Q: The target is a HEPN domain-containing protein from Sulfolobaceae: MDKSLVAAEYLLRARRTLKEAQIAFEDGDLYYTVIRTLDTVENLAKVLLSLRDVFKYDLFWNTALFLNDGSMLEKKLRDLEYRLIPITLINESSLKTPTVVIRNKEAEMLVDEISKILEEVEKIYDEFHD

The starting nanobody, numbered sequentially along its chain, is: QVQLQESGGGLVQAGGSLRLSCAASGGVSNLIIMAWFRQAPGKAREFAAGILIQNGKTDYEDSVKGRFTISRDNAKNTMYLQMNSLKPEDTAVYYCAAIGLDARYSLDFEKMFSYWGKGTQVTVSS

Folding the sequences together gives this model.
């Protein structure tokens, strides 16, 4: 498997899931904003792992926890993953109640944060291919 | 009603090892993440290691990665922190903490933890 082709595919998926998170946020669906943001974290982690020929990871789990190069970028992705997973699991295990688990402003900041991280990963991808 | 109780702290020489335990009781089926935080004298409390209960995946603060190992015994509802190659800067009160189904999102990860133990002192001498 060509690592550049695999990385490009995950970067394309990351752009798509970010767009879906933005749309969910605009629609007021804060839970799906979280879901699509976590998907974006996972896709971006796979871009970075693919660029270093790491392809053995659990596609259904904590992909960002395989990131450990000591950089702030990889720490941001790991931290995001760890903050978001509990929120997704709360919904799966329970109660489709109107209880607020994330506020509108918090979801807005989340989308903004992942948007900036995507830009950083795009730069790494572009530099790798220049 | 989740209750967390740490044990295993103590005094150890630099380069030594220590194993901390955290026993969880009361509503433990509602837990999502368990973690160790630590607070060195005069410093803010900081995340050291965490474990996702469902799949056992772990995360570590960079300063302890490779030296500390977090694990969990599902049958005993007990989390462990194996601390090897201890350094004087590891001296701190170590807290067991947990995120449960009553969690709310926070930009400050520590604030997502609703359940805390009393802490156990670890002192690493030169």
């Amino acid at each position: 498997m060509d690592k550049s082709l695999v990385a490009a595919e995950y970067l394309l998926r990351a752009r798509r899931t970010l767009k879906e998170a933005q749309i969910a946020f605009e629609d007021g669906d804060l839970y799906y904003t979280v879901i699509r943001t976590l998907d974006t974290v996972e896709n971006l982690a796979k871009v970075l792992l693919s660029l270093r020929d790491v392809f053995k990871y659990d596609l259904f789990w904590n992909t960002a926890l395989f990131l450990n190069d000591g950089s702030m970028l990889e720490k941001k992705l790991r931290d995001l993953e760890y903050r978001l997973i509990p929120i997704t699991l709360i919904n799966e295990s329970s109660l489709k109640t109107p209880t607020v688990v994330i506020r509108n402003k918090e979801a807005e900041m989340l989308v903004d944060e992942i948007s900036k991280i995507l830009e950083e990963v795009e730069k790494i991808y572009d530099e790798f291919h220049d | 009603q989740v209750q967390l109780q740490e044990s295993g702290g103590g005094l150890v020489q630099a380069g030594g090892s220590l194993r901390l335990s955290c026993a969880a009781s009361g509503g433990v089926s509602n837990l999502i993440i368990m973690a160790w935080f630590r607070q060195a004298p005069g410093k803010a409390r900081e995340f050291a290691a965490g474990i996702l209960i469902q799949n056992g995946k772990t995360d570590y603060e960079d300063s302890v990665k490779g030296r500390f190992t977090i694990s969990r015994d599902n049958a005993k509802n007990t989390m462990y922190l194996q601390m090897n190659s201890l350094k004087p800067e590891d001296t701190a009160v170590y807290y067991c903490a947990a995120i449960g189904l009553d969690a709310r999102y926070s930009l400050d990860f520590e604030k997502m933890f609703s359940y805390w133990g009393k802490g156990t002192q670890v002192t690493v001498s030169s």

A: All structures and binding changes here come from computer predictions, not from lab measurements.

Q: What happens with Q54R in the binder's CDR2 and F109Y in CDR3?

A: The variant is expected to be a weaker binder than the start. Position 54 goes from grazing target L89 to lying against target W61. Binder F109 rests on target Y82 and R83, whereas the more polar tyrosine keeps only Y82. That loss may matter, but the mutations are not separated.

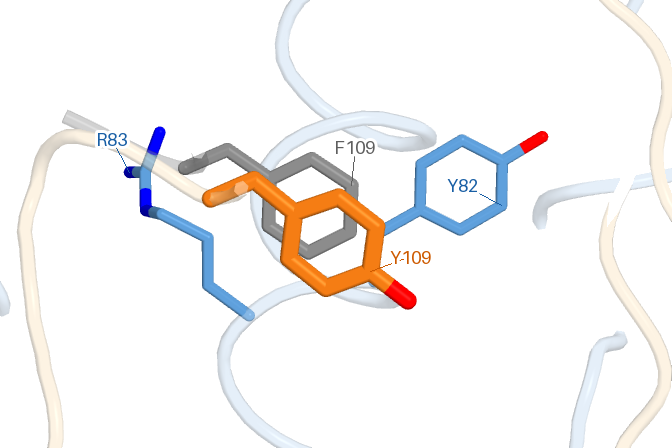
F109Y beside target Y82 and R83, with the old side chain gray, the new one orange and target residues blue. Throughout, dashed lines are the polar contacts of just the one model drawn; a bond that most other predictions lack is treated as absent in the text.

Q: And F109P alone?

A: The predicted loss is large, and no reliable pose emerges. Proline removes the aromatic ring lying against target Y82 and R83 and constrains the backbone; either could be responsible.

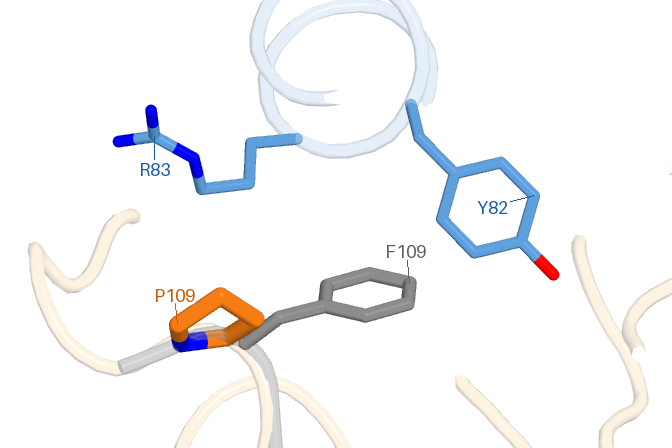
F109P with target Y82 and R83.

Q: What about M112K in CDR3?

A: It is predicted to impair binding severely, leaving the pose uncertain. The methionine nestles against target R83, P86 and I87. Lysine probably suits this spot poorly, bringing a positive charge beside an arginine and two nonpolar residues.

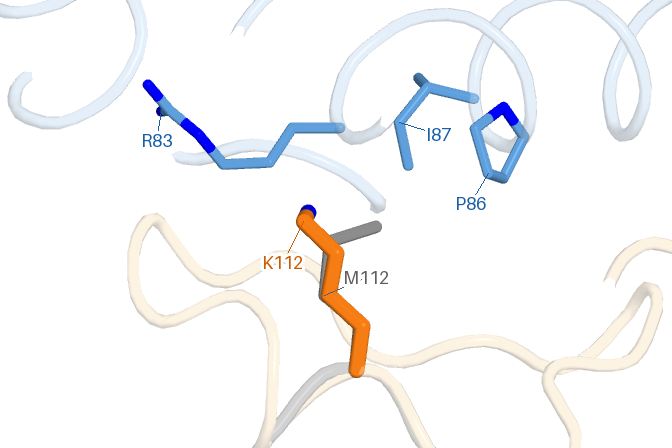
M112K laid onto the earlier design's pose, with target R83, P86 and I87.

Q: How does I33W in CDR1 fare?

A: The modelled interface improves, and this variant becomes the current lead. Tryptophan keeps isoleucine's contacts with target Y82 and P86 and adds a hydrogen bond to the Y82 backbone, plausibly through its ring NH. Binder D59 also gains a hydrogen bond to Y82 and no longer sits close to the like-charged target D79. These gains appear to outweigh the lost backbone hydrogen bonds from binder G50 and I51 to Y82.

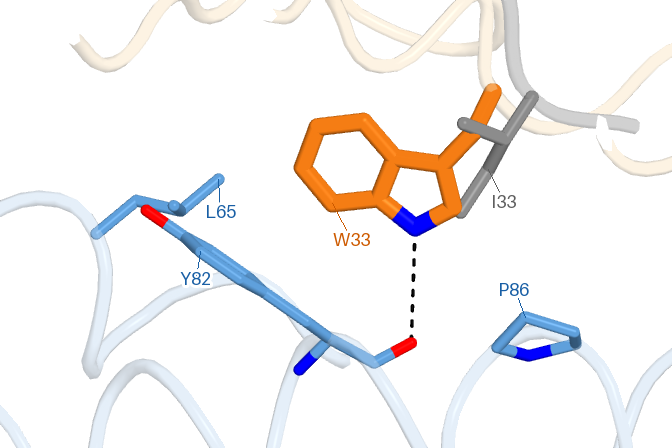
I33W with target L65, Y82 and P86.

Q: With W33 in place, what do S106V and L107F in CDR3 do?

A: Their predicted effect is strongly negative. In the current lead, S106 just brushes target R83 and L107 leans on target M109. Two bulkier side chains may crowd the loop, but without a dependable pose the cause stays open.

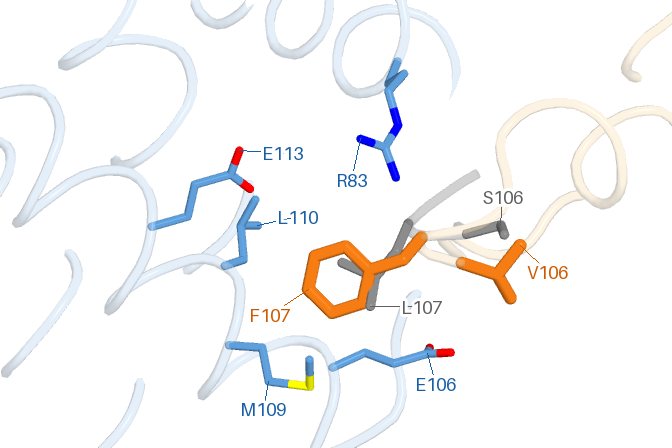
S106V and L107F with target R83, E106, M109, L110 and E113.

Q: And I99N with R104K, both in CDR3?

A: The modelled interface deteriorates sharply. Binder I99 sits against target P86, which the polar asparagine hardly reaches. At 104, arginine and lysine alike only skim target I87, V100 and V101 in this comparison. The lost nonpolar contact is a plausible cause, though neither mutation is isolated.

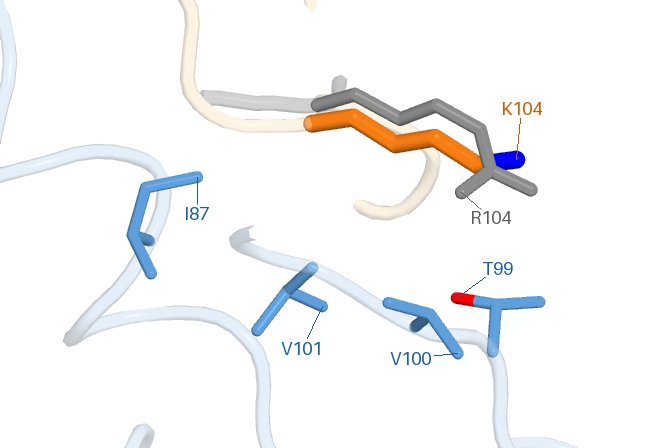
R104K with target I87, T99, V100 and V101.

Q: What about K57R in CDR2 with Y105F in CDR3?

A: This is expected to be a much weaker binder, with no trustworthy pose. Binder K57 touches target L65. Binder Y105 lies among target R83, I87, I102 and E106, hydrogen bonds to R83, and pairs backbone to backbone with target V101. Phenylalanine lacks the hydroxyl that presumably bonds to R83, but K57R may contribute too.

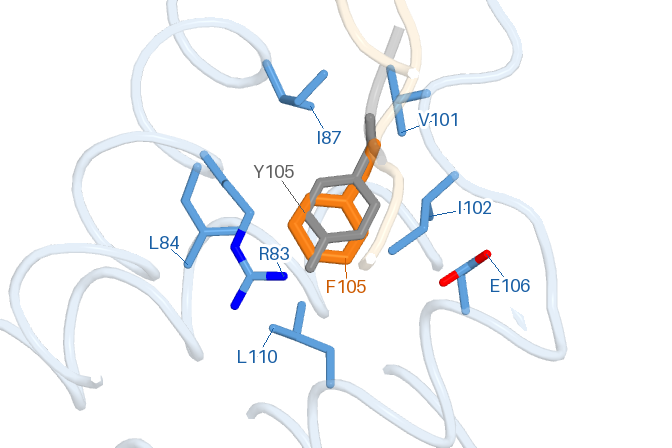
Y105F with target R83, L84, I87, V101, I102, E106 and L110.

Q: How do A103V and L107K in CDR3 fare?

A: They bring a large predicted loss. Binder A103 makes only glancing contact with target I90 and V101, and lysine replaces the leucine resting on target M109. The variant's placement is too uncertain for its contacts to explain the result.

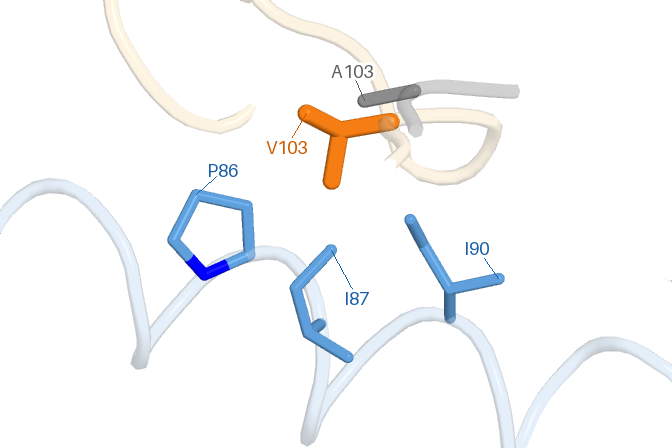
A103V laid onto the earlier design's pose, with target P86, I87 and I90.

Q: And A103V with L107S?

A: That pair is predicted to improve binding, and both mutations join W33 in the current lead. Valine reaches further than alanine, settling against the nonpolar target residues P86, I87 and I90. Serine gives up target M109 and only grazes target R83. The valine's packing is a likely benefit, though it is never tested alone. Since the previous variant also has V103, the contrast points to lysine at 107 as the problem there.

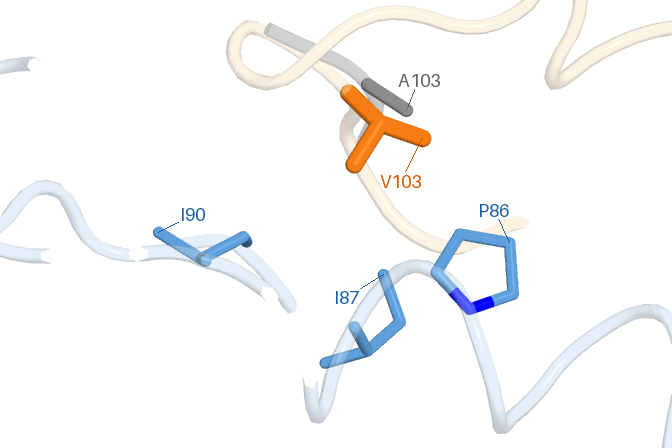
A103V with target P86, I87 and I90.

Q: What does I99L do?

A: Predicted binding is essentially unchanged, so the current lead keeps I99. Leucine meets target P86 just as isoleucine does, suggesting that either aliphatic shape serves.

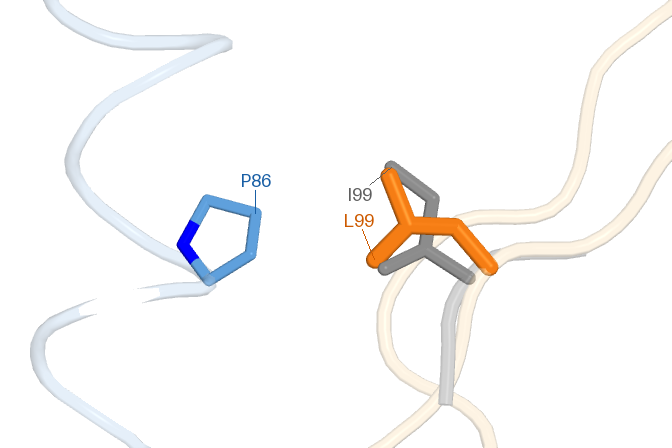
I99L with target P86.

Q: What about R104W with F109I?

A: The predicted effect is heavily negative. In the current lead, R104 hydrogen bonds to the backbone of target V100 and rests on V101. Tryptophan spreads over target V101, I102 and R103 but loses that bond, while isoleucine at 109 still touches target Y82 and R83. Elsewhere, binder D59 loses its salt bridge to target R78 and its hydrogen bond to Y82, and binder E61 replaces D62 as the partner of target K75. New packing by binder W33 and F47 apparently does not compensate.

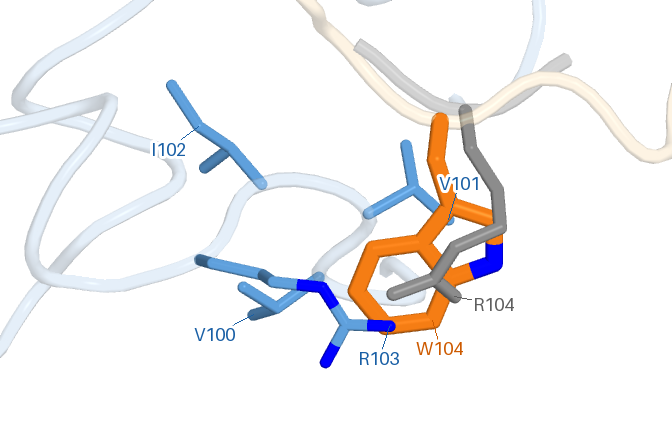
R104W with target V100, V101, I102 and R103.

Q: And R104Y alone?

A: It is predicted to impair binding. Tyrosine covers target V100 through R103, and binder S107 gains hydrogen bonds to target E106. However, the bond to the V100 backbone disappears, as does the salt bridge between binder D62 and target K75. Arginine's hydrogen bond to this target loop seems worth more than broader aromatic contact.

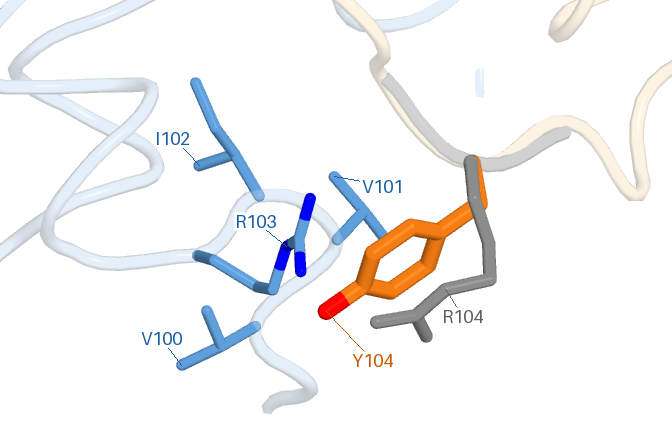
R104Y with target V100, V101, I102 and R103.

Q: How about L52I in CDR2 with Y105R?

A: A far weaker binder is expected, and no convincing pose forms. Binder L52 lies against target I85, and isoleucine changes its shape only modestly. Arginine at 105 seems the likelier cause, placing a positive charge where tyrosine meets target R83, I87, I102 and L110, but the pair cannot settle that.

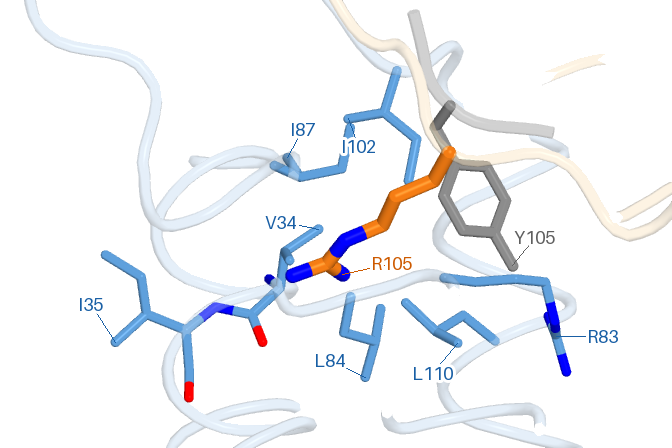
Y105R laid onto the earlier design's pose, with target R83, L84, I87, I102 and L110.

Q: What does L52Y do?

A: The predicted effect is about neutral, and L52 stays. The larger ring keeps target I85 and also reaches target W61. Meanwhile binder I32 loses target L89 and binder W33 loses target P86, so the changes may cancel.

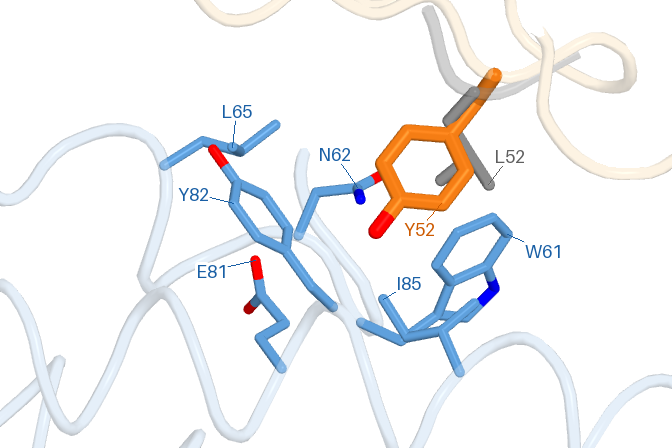
L52Y with target W61, N62, L65, E81, Y82 and I85.

Q: And I99P?

A: The modelled interface deteriorates greatly. Proline loses isoleucine's contact with target P86 and finds no stable replacement. Binder V103 also leaves P86, and binder D59 loses its bonds to target R78 and Y82. Although binder I51 and L52 gain contacts, the spread of losses suggests that proline distorts the base of CDR3.

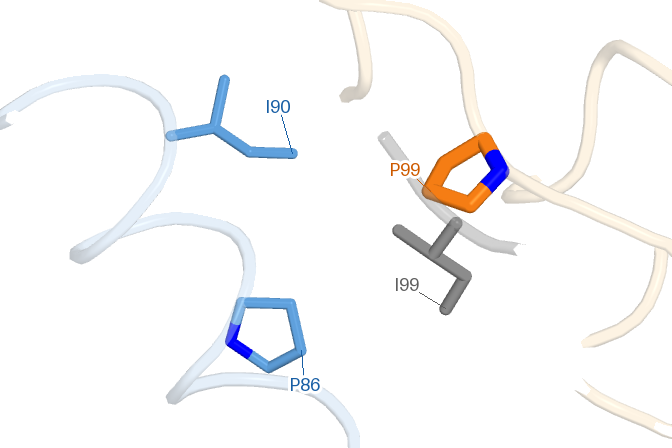
I99P with target P86 and I90.

Q: What about Y105L?

A: There is a steep predicted loss. Leucine still touches target R83, I87, E106 and L110, but loses target I102, the hydrogen bond to R83 and the backbone pairing with target V101. Binder M112 also slips off target P86 and I87, and binder I32 off target L89. Nonpolar bulk alone appears insufficient here.

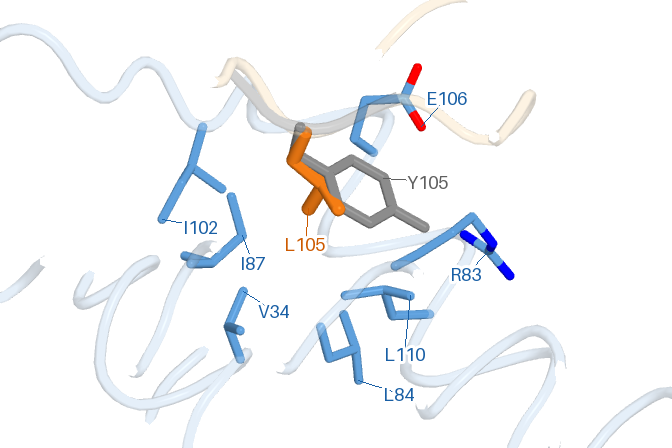
Y105L with target R83, L84, I87, I102, E106 and L110.

Q: And N55M in CDR2?

A: Predicted binding stays about level, so it is not carried forward. Asparagine skims target D58, W61 and N62, while methionine settles on W61. As with L52Y, reaching that tryptophan brings no evident net benefit.

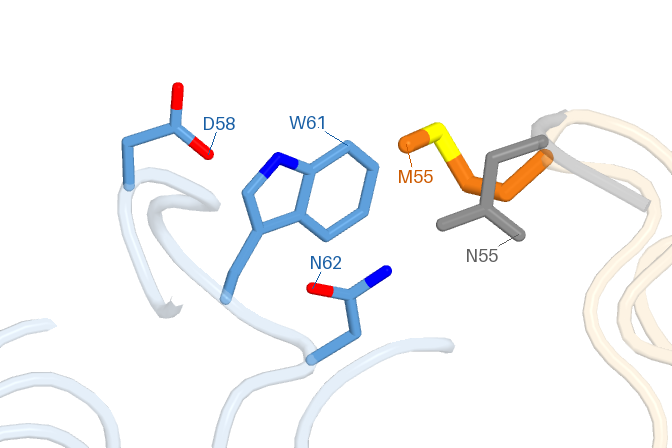
N55M with target D58, W61 and N62.

Q: Which design is best overall?

A: The one carrying I33W, A103V and L107S, which has a confidently modelled interface and is expected to be a much stronger binder than the start: QVQLQESGGGLVQAGGSLRLSCAASGGVSNLIWMAWFRQAPGKAREFAAGILIQNGKTDYEDSVKGRFTISRDNAKNTMYLQMNSLKPEDTAVYYCAAIGLDVRYSSDFEKMFSYWGKGTQVTVSS

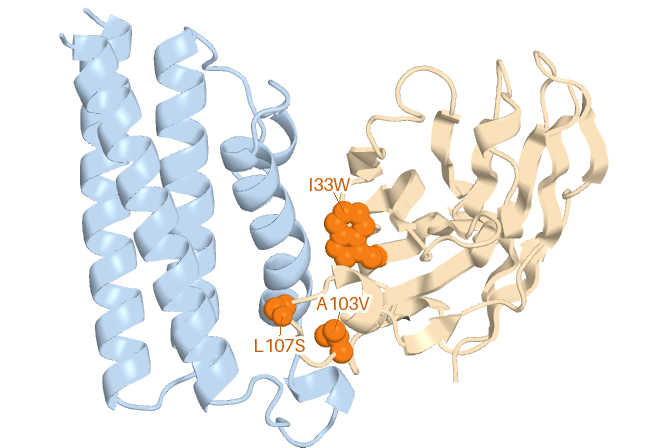
The final complex, with the target pale blue, the binder pale orange and the side chains that differ from the start as orange spheres.

Q: What does this target want from a binder?

A: The predictions favor close packing along the target's Y82 to I90 stretch, backed by specific hydrogen bonds. On the binder, that means tryptophan at 33, isoleucine or leucine at 99, phenylalanine at 109 and methionine at 112, with valine at 103 paired with a small serine at 107. Tyrosine at 105 supplies both a ring and hydrogen bonding, and arginine at 104 holds the backbone of target V100. Binder D59 and D62 complement target R78 and K75.

The predictions disfavor proline at binder positions 99 and 109, lysine at 107 and 112, aromatic rings at 104, and replacing Y105. Positions 52 and 55 tolerate the larger side chains tried, but extra contact with target W61 offers no clear predicted gain.